# Side-chain replacements in a minibinder for a Streptomyces Tyr recombinase domain-containing protein

The target was a Tyr recombinase domain-containing protein from Streptomyces, possibly just one domain of it.

Target sequence: MRPDASCEESCSLSKLAIGKSSLLSADHVRALLDSIQEESSGVVFPFLAFMAGTALSPGEAVSVRVHELTLPEGEFGEVLVRAGEGRRVPVSPDIVGVLRRWIDEADLEFEDLLFPAERGGPLASSEYKRAWRRARQAVLSPGEVQAGLGEQVSSLRDSCLDRWLEAGVPAWGVAEWAGVSASWIALRYPHRFGLEDVEIDWGHLEEILRLPDIPER

Starting binder: MRKLTPKELEWFGFALKEDYEEGLIDPGDKEKVKEILIALKANMAELPEEERSKSAMEALDEVLEELN

Predicted structure:
């Protein structure tokens, strides 16, 4: 039997679950990216915008090369992510535009990293983390910062996955695009599947009785 | 909040069984996964009988038994 709510919270050791209040809203993401675009080096904005629109992890994103992209002007594009068995992730038209502009501005070639550090090689984590922290301070309220909203850059991935789920992308599609298992999705976003709203004992009693019971609500 | 479609419930039933068989469910998440499986069964039970997947419900039950 589960104990009270406070014990239940401490007994739930899954580090995967993310609360709805811990997710960046679409307005948060837009404001954060606008701040980054105004205040950061050339590579950091397209990098973070790419993560926000594709849900790739930072480790995946720093490894992408130009030839792994398909960027048709004004249409959905695609990125081939080589992690694991490989997967294809859609790139929205506005992110296609950001990436096309970045590739031109940086004079990137087919075999180049999409997001190179100034000296070459993969973009350094300290560089994008610093820009991220600065944007959070500039955009989020003191209460939001204190609550840890968006503390990790990976919050962009969570926001993207949650937005896909909210928009009605089937769960198997989100899992495929994100490169995650069904159990991962279910453990991470219980709020999106109605799992948090289901009183398990009531549903079980209703099923086994099969007689008309009047719910309290 | 978005309710799961009948096809999504069916997919979860088979996919969570697959995840369990492949060892993708951490032992530390065992109790939380049980709660998820029970909730998925409850969601499936809310569907009209003709939309329920008996085989997916059996898969959920099988994993619940294995986790007990």
């Amino acid at each position: 039997m589960r104990p009270d709510a406070s014990c239940e919270e401490s007994c739930s050791l899954s580090k995967l679950a993310i609360g709805k209040s811990s997710l960046l809203s679409a307005d948060h993401v837009r404001a954060l990216l606008d701040s980054i675009q105004e205040e950061s080096s050339g590579v950091v904005f397209p990098f973070l915008a790419f993560m926000a629109g594709t849900a790739l992890s930072p480790g995946e994103a720093v490894s992408v090369r130009v030839h792994e992209l398909t960027l048709p002007e004004g249409e959905f594009g695609e990125v081939l992510v080589r992690a694991g068995e490989g997967r294809r992730v859609p790139v929205s038209p506005d992110i296609v535009g950001v990436l096309r502009r970045w590739i031109d501005e940086a004079d990137l070639e087919f075999e180049d990293l999409l997001f190179p550090a100034e000296r070459g090689g993969p973009l350094a984590s300290s560089e994008y983390k610093r820009a991220w922290r600065r944007a959070r301070q500039a955009v989020l309220s003191p209460g939001e910062v204190q609550a840890g909203l968006g503390e990790q850059v990976s919050s962009l991935r969570d926001s993207c996955l949650d937005r896909w789920l909210e928009a009605g992308v089937p769960a198997w599609g989100v899992a495929e695009w994100a490169g995650v298992s069904a159990s991962w999705i279910a453990l991470r976003y219980p709020h999106r599947f109605g799992l948090e709203d289901v009183e398990i004992d009531w549903g079980h009693l209703e099923e086994i009785l099969r007689l008309p019971d009047i719910p309290e609500r | 909040m978005r309710k799961l479609t009948p096809k999504e419930l069916e997919w979860f039933g088979f996919a969570l069984k697959e995840d369990y068989e492949e060892g993708l469910i951490d032992p530390g998440d065992k109790e939380k996964v049980k709660e998820i499986l029970i909730a998925l069964k409850a969601n499936m039970a809310e569907l009209p009988e003709e939309e329920r997947s008996k085989s997916a419900m059996e898969a959920l039950d099988e994993v619940l038994e294995e986790l007990n």

All the structures and binding outcomes here were computed, and none was measured.

## The N-terminal loop and the contacts around target Ser183 and Leu187

If tested, the R2Y mutant should come out far behind its parent, the starting design. Binder Arg2, in the N-terminal loop, had hydrogen-bonded to the backbone of target Leu165 and Gly168 and rested against that glycine. With tyrosine there, no reliable complex emerged. Arginine offers several donors on a flexible stalk, and a rigid phenol probably could not reach the same backbone groups.

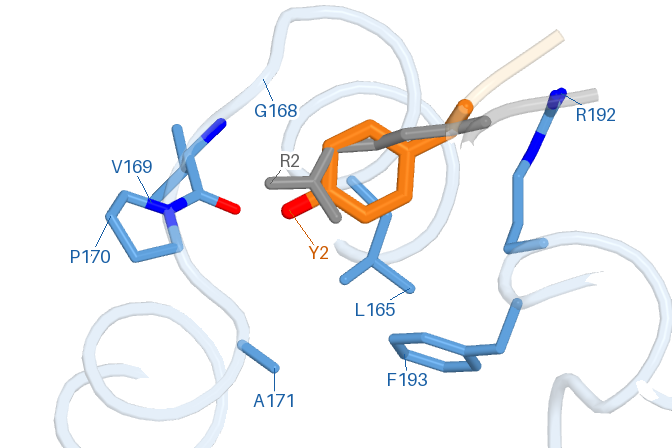
R2Y overlaid on the parent's pose near target Leu165, Gly168 and Arg192, with the old side chain gray, the new one orange and target residues blue. These views use one predicted model apiece and draw its polar contacts as dashes; the text counts only contacts that most of the models share.

After A15I/I36Y, the predicted affinity was much lower, and the binder's placement became uncertain. Binder Ala15, in helix 1, had only grazed target Ala182, while Ile36, in helix 2, lay against target Ala186, Leu187 and Leu195. Both replacements added bulk, so either may have crowded the interface.

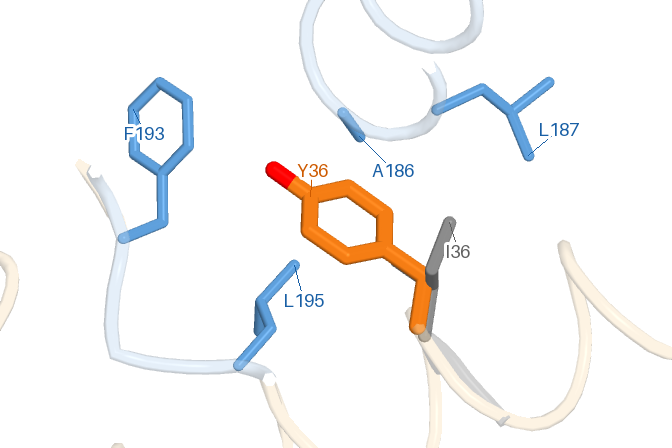
I36Y overlaid on the parent's pose, with target Ala186, Leu187, Phe193 and Leu195.

According to the prediction, I25N made the binder far worse at holding the target. Binder Ile25, in the loop between helices 1 and 2, had scarcely reached target Ser183, so its contacts did not explain why the mutant found no dependable pose. Perhaps the hydrophobic side chain supported the loop itself.

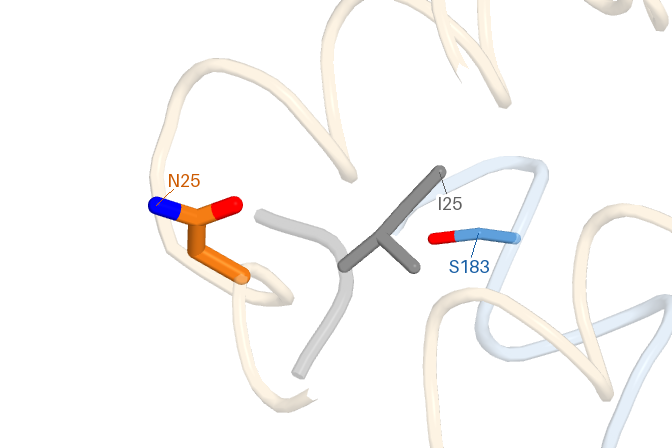
I25N overlaid on the parent's pose beside target Ser183.

Given V33N/A45R, the model expected sharply diminished binding and could not place the binder with confidence. Both positions were in helix 2, where Val33 had leaned on target Leu187 and Ala45 had no lasting target contact. A polar amide is a poor partner for leucine, making V33N the likelier cause, though it was not tried alone.

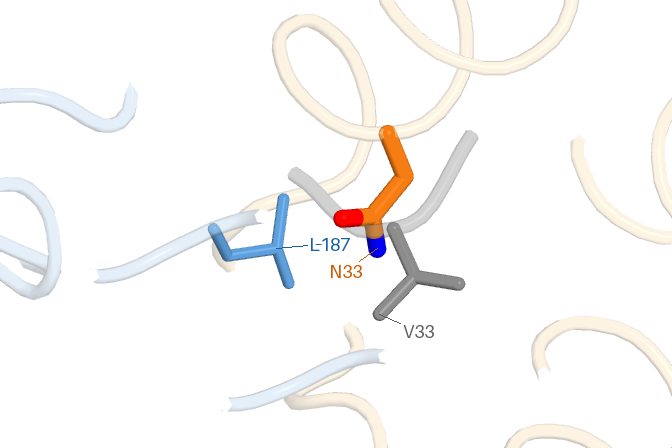
V33N with target Leu187.

In a test, D19E should fall far behind the parent. Binder Asp19, in helix 1, had hydrogen-bonded to the backbone of target Ala182 and Ser183, and to the serine side chain. Glutamate kept the charge, yet gave no convincing complex. The extra methylene probably carried the carboxylate past donors that aspartate met neatly.

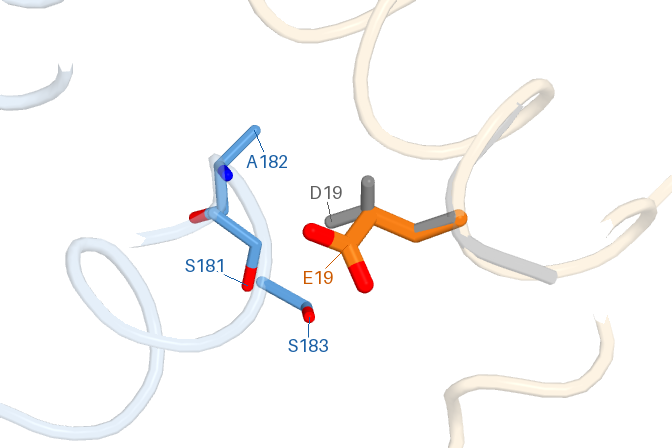
D19E overlaid on the parent's pose, with target Ser181, Ala182 and Ser183.

## The surface around target Ala171, Trp172 and Phe193

After R2K/F12M/A39K, the computed affinity was far lower, with no well-defined pose. Lysine kept the charge of binder Arg2 but lacked its forked hydrogen-bonding group. Methionine removed the helix 1 ring that had covered target Ala171, Ala182 and Phe193. Binder Ala39, in helix 2, had only brushed target Leu195, Val198 and Ile200, unpromising neighbors for a charge. Any of these could have mattered.

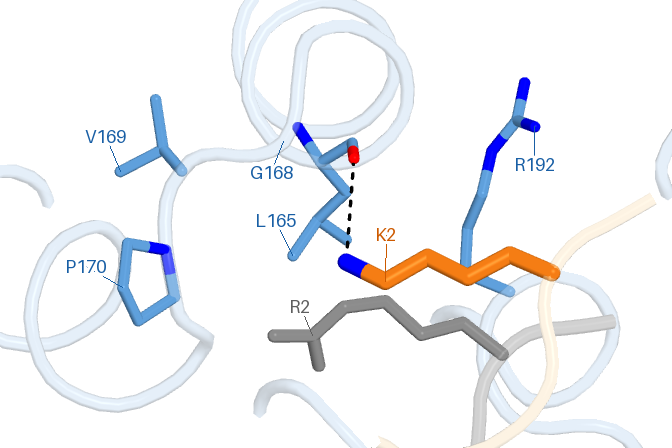
R2K with target Leu165, Gly168, Val169 and Arg192.

The prediction had K7E/K17L/L24I holding the target far less well, and left the binding mode unresolved. In helix 1, binder Lys7 had lain against target Trp172 and Lys17 had no steady partner on the target. In the following loop, Leu24 had just skimmed target Ser181 and Ser183. These modest contacts did not account for so large a loss.

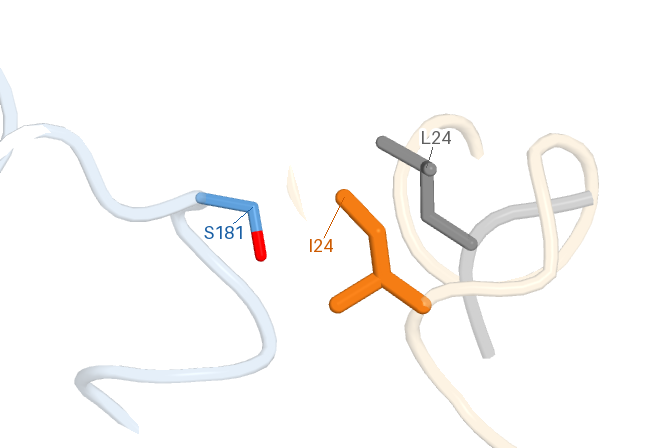
L24I overlaid on the parent's pose beside target Ser181.

Given L4W/K7E, the model expected greatly improved binding, and this mutant became the parent. In the binder's N-terminal loop, Leu4 had touched target Phe193. Trp4 spread across target Leu165, Arg192 and Phe193 and hydrogen-bonded to the Arg192 backbone, while Glu7 lay on target Trp172 as the lysine had. Elsewhere, binder Arg2 gained a backbone hydrogen bond to target Glu166, Ile25 settled on target Ser183, and Phe12 left target Ala182.

An indole offers both a broad nonpolar face and a hydrogen-bond donor, which made Trp4 the more plausible source of the gain, although neither replacement was isolated. K7E was evidently tolerable in this company.

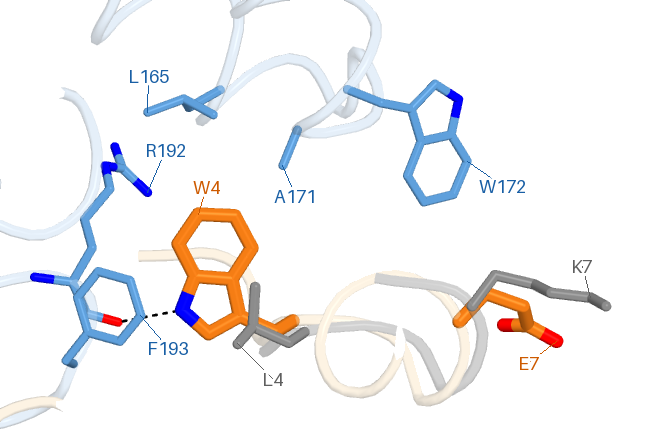
L4W/K7E with target Leu165, Ala171, Trp172, Arg192 and Phe193.

If tested, R2Y/K32L should finish far behind this parent. Binder Arg2 had been hydrogen-bonded to target Leu165, Glu166 and Val169, whereas Tyr2 merely grazed target Arg192. In helix 2, Leu32 kept the lysine's contact with target Leu187 and added Leu13. The binder shifted, its Met1 leaving target His191 and Arg192 and its Trp4 leaving target Leu165. Since R2Y had been costly alone, losing the arginine was the likelier explanation.

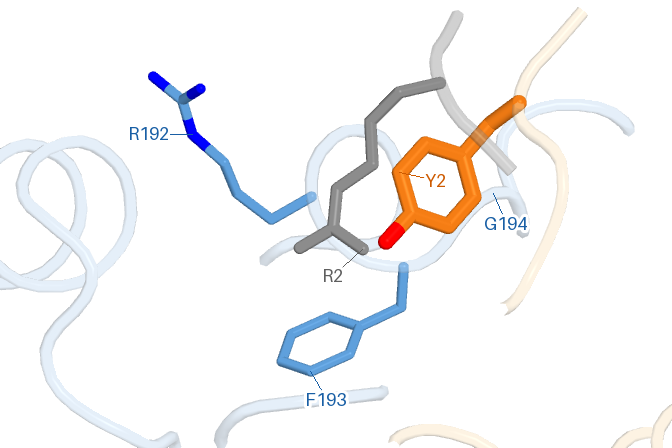
R2Y with target Arg192, Phe193 and Gly194, the parent overlaid on the mutant's pose.

## Helices 1 and 2 against the target's nonpolar surface

After E35K, the predicted affinity was about the same, and the parent was retained. Binder position 35, in helix 2, made only glancing contact with target Leu195 with either side chain, and binder Phe12 returned to target Ala182. Indifference to a charge reversal suggested an exposed position with no important charged partner.

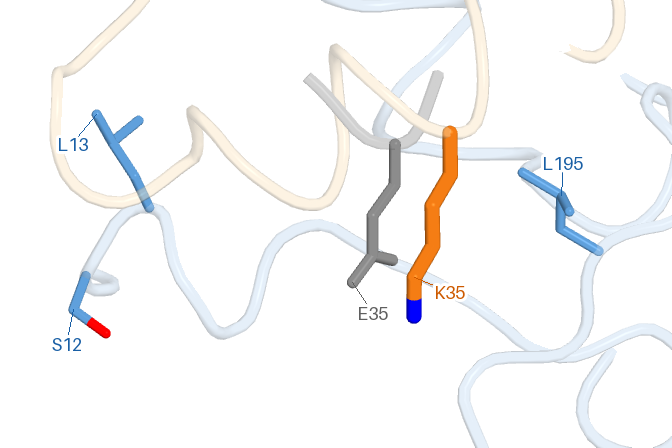
E35K with target Ser12, Leu13 and Leu195.

According to the prediction, W11I/F12L left the binder much worse at holding the target, without a trustworthy pose. In helix 1, Trp11 had covered target Ala171, Trp172, Ala175 and Ala182, and Phe12 had met target Ala171, Ile185 and Phe193. Both replacements were hydrophobic but smaller. An alanine-rich surface supplies little bulk of its own, so it probably needed large rings to fill the space.

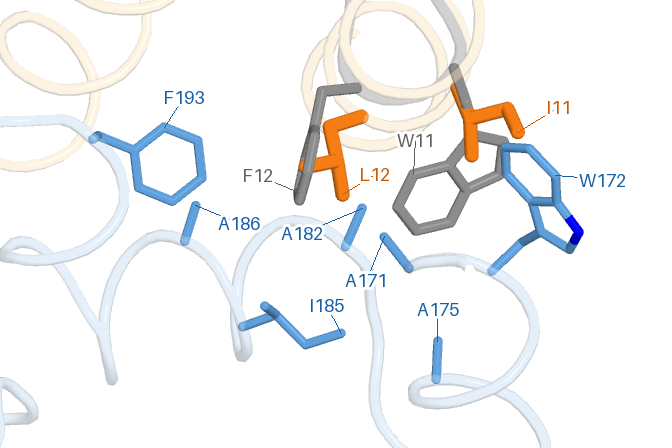
W11I/F12L overlaid on the parent's pose, with target Ala171, Trp172, Ala182 and Phe193.

Given V33M, the model expected improved binding, and the replacement was carried forward. Binder Val33 had touched target Leu187, and Met33 kept that contact while extending to target Ser183. Binder Phe12 regained target Ala182, Met1 moved from target His191 and Arg192 to Phe193 and Gly194, and Arg2 lost its bond to target Glu166. Methionine's longer reach probably helped, as may its greater liking for a helix.

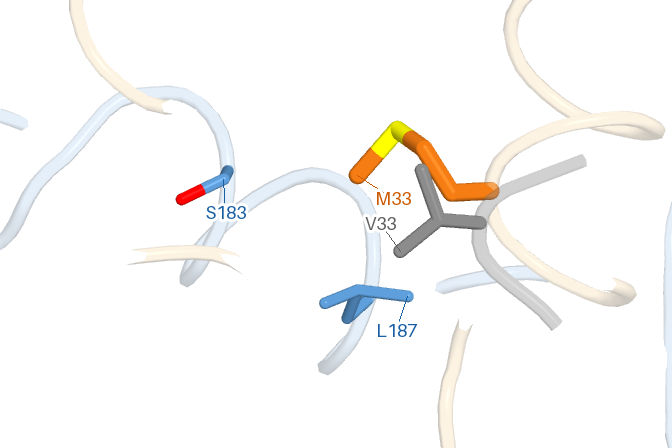
V33M with target Ser183 and Leu187.

Put to a test, T5S/K32M/N43Q should come out ahead of the parent, and it became the new one. Binder Lys32 had lain on target Leu187 and formed a salt bridge with target Asp197. Met32 gave up the bridge but nestled among target Ser14, Leu187, Pro190 and Leu195. Binder positions 5, in the N-terminal loop, and 43, in helix 2, had no steady target contact before or after. Binder Trp4 also picked up target Ala171, while Arg2 stopped packing against target Leu165.

Broader nonpolar packing may have outweighed the ion pair, but the gain belonged to the replacements as a set.

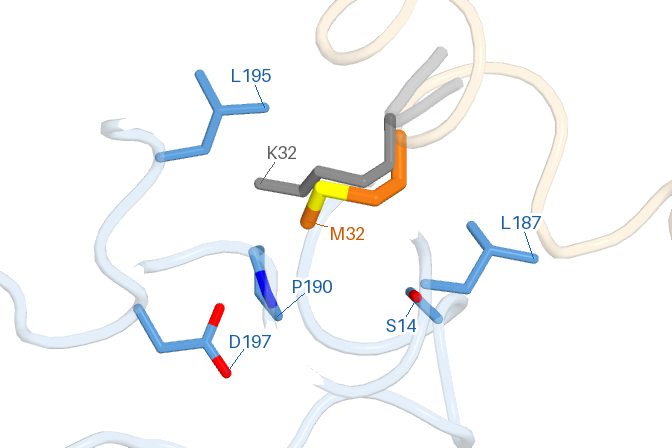
K32M with target Ser14, Leu187, Pro190, Leu195 and Asp197.

After W4F/F12N/E35D, the modelled affinity was much lower, and no credible complex formed. Binder Trp4 had spanned target Leu165, Ala171, Arg192 and Phe193, and phenylalanine offered less surface and no donor. Asparagine put a small polar group where binder Phe12 had met target Ala171, Ala182 and Phe193. Binder Glu35, by now resting on target Leu195, was shortened. The aromatic positions were the stronger suspects, since position 35 had already accepted lysine.

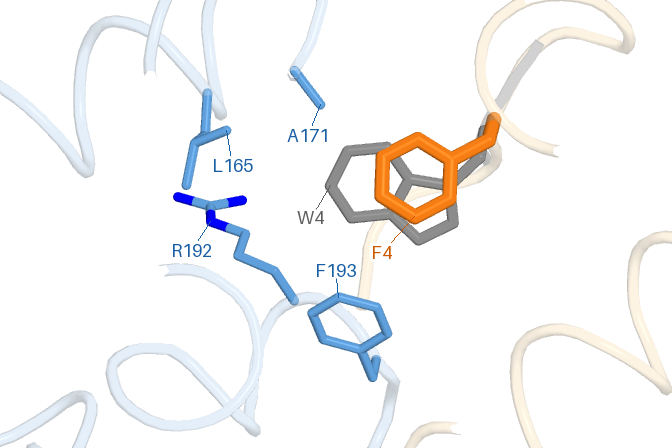
W4F overlaid on the parent's pose, with target Leu165, Ala171, Arg192 and Phe193.

## The connecting loop and its flanking helices

By the prediction, D29I made the binder far worse at holding the target. Binder Asp29, in the loop before helix 2, had hydrogen-bonded to target Ser14 and touched target Leu187. Ile29 kept Leu187 and reached target Leu16, but could not make the hydrogen bond. Binder Arg2, Ile25 and Met32 also lost their packing against target Gly168, Ser183 and Ser14, respectively. The aspartate seemed to hold the binder in register, a job that extra hydrophobic contact could not do.

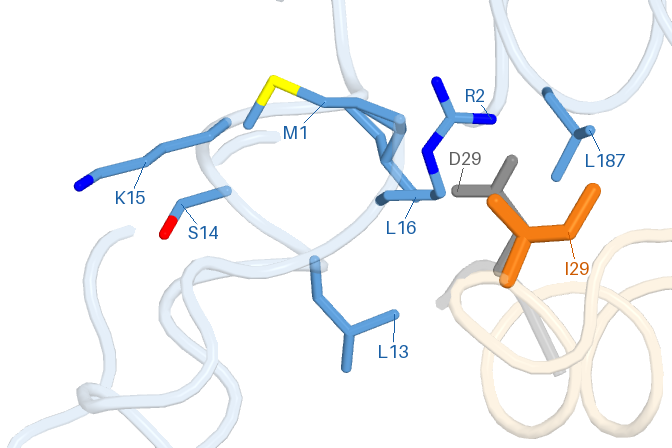
D29I with target Ser14, Leu16 and Leu187.

Given F12Y/M33P/I36L, the model expected severely diminished binding and settled on no clear pose. Tyrosine added a hydroxyl where binder Phe12 sat among target Ala171, Ala182 and Phe193. Proline removed the reach of binder Met33 toward target Ser183 and Leu187, and may have distorted helix 2. Leucine changed the branching of binder Ile36, which had lain on target Ala186, Leu187 and Phe193. Their effects could not be separated.

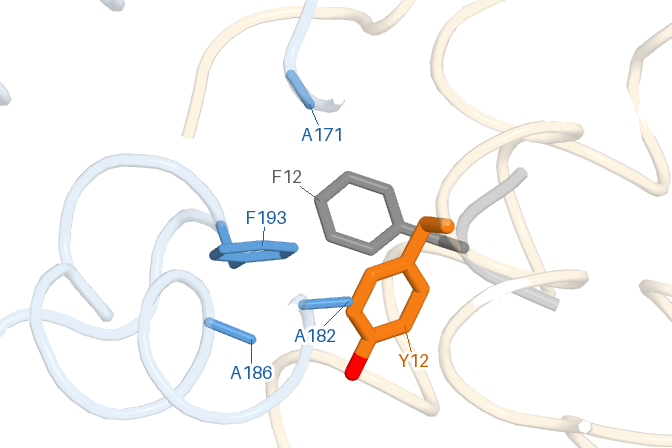
F12Y overlaid on the parent's pose, with target Ala171, Ala182, Ala186 and Phe193.

If tested, E8K/D26P should trail the parent by a wide margin. Binder Glu8, in helix 1, had lain along target Pro170, Ala171 and Trp172 and hydrogen-bonded to the Ala171 backbone. The mutant had no reliable pose. A carboxylate suits the free amides at the start of a target helix, and lysine cannot accept their hydrogen bonds. Binder Asp26 had no steady target contact, but proline there might also have reshaped the loop.

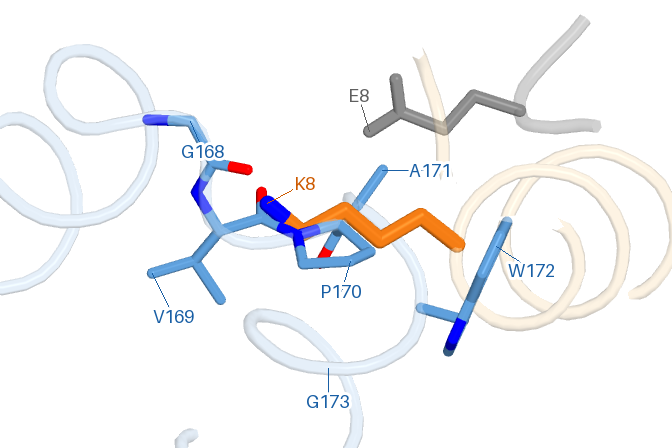
E8K overlaid on the parent's pose, with target Pro170, Ala171 and Trp172.

After L24Y/E35D, the predicted affinity was essentially unchanged, and the parent was kept. Binder Leu24 had skimmed target Ser181 and Ser183, and Tyr24 skimmed just Ser183. Binder Asp35 rested on target Leu195 as the glutamate had, and Ile36 gained contact with that leucine. Both replacements appeared to sit at the rim, which further suggested that E35D had not driven the predicted loss with W4F/F12N/E35D.

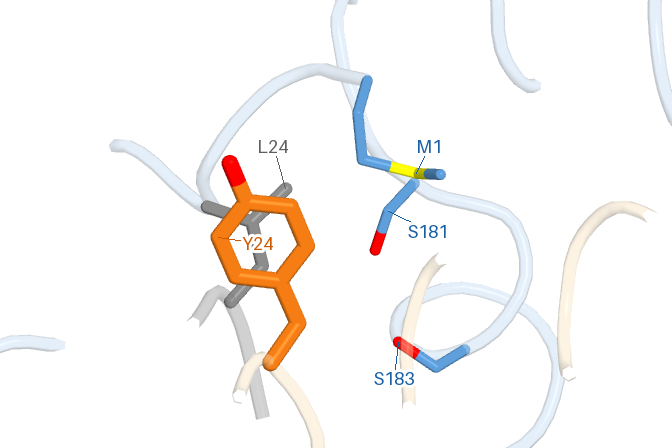
L24Y with target Ser181 and Ser183.

## What the target wants from a binder

The best design carried L4W/T5S/K7E/K32M/V33M/N43Q. It had a confidently modelled interface and was predicted to bind far better than the starting design.

Final binder: MRKWSPEELEWFGFALKEDYEEGLIDPGDKEMMKEILIALKAQMAELPEEERSKSAMEALDEVLEELN

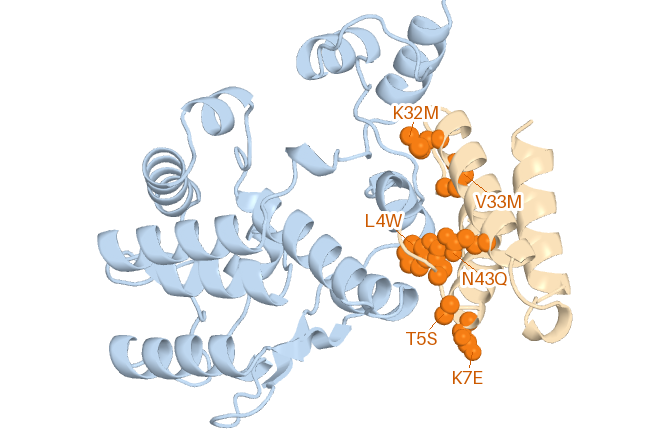
The whole final complex, with the target pale blue, the binder pale orange and the side chains that differ from the start as orange spheres.

The predictions favored large aromatics at binder positions 4, 11 and 12: tryptophan over target Leu165, Arg192 and Phe193, then tryptophan and phenylalanine over the surface around target Ala171, Trp172 and Ala182. In helix 2, they favored flexible methionines at 32 and 33 and the original Ile36, all gathered around target Leu187. Of these preferences, only Met33 rested on a single replacement.

Around that nonpolar core, they favored precisely fitted polar groups: binder Arg2 against the target backbone near Leu165 and Val169, Asp19 at target Ala182 and Ser183, Asp29 at target Ser14 and, less certainly, Glu8 at target Ala171. Binder Ile25 was worth keeping despite its light contact, whereas position 35 accepted either charge and position 24 accepted tyrosine.

The changes to avoid, on these predictions, were trading the polar anchors for hydrophobic or aromatic residues, lengthening Asp19 and making position 25 polar. Shrinking the aromatics, adding bulk at 15 or 36 and introducing proline at 26 or 33 also looked unfavorable, though each was seen only alongside other replacements.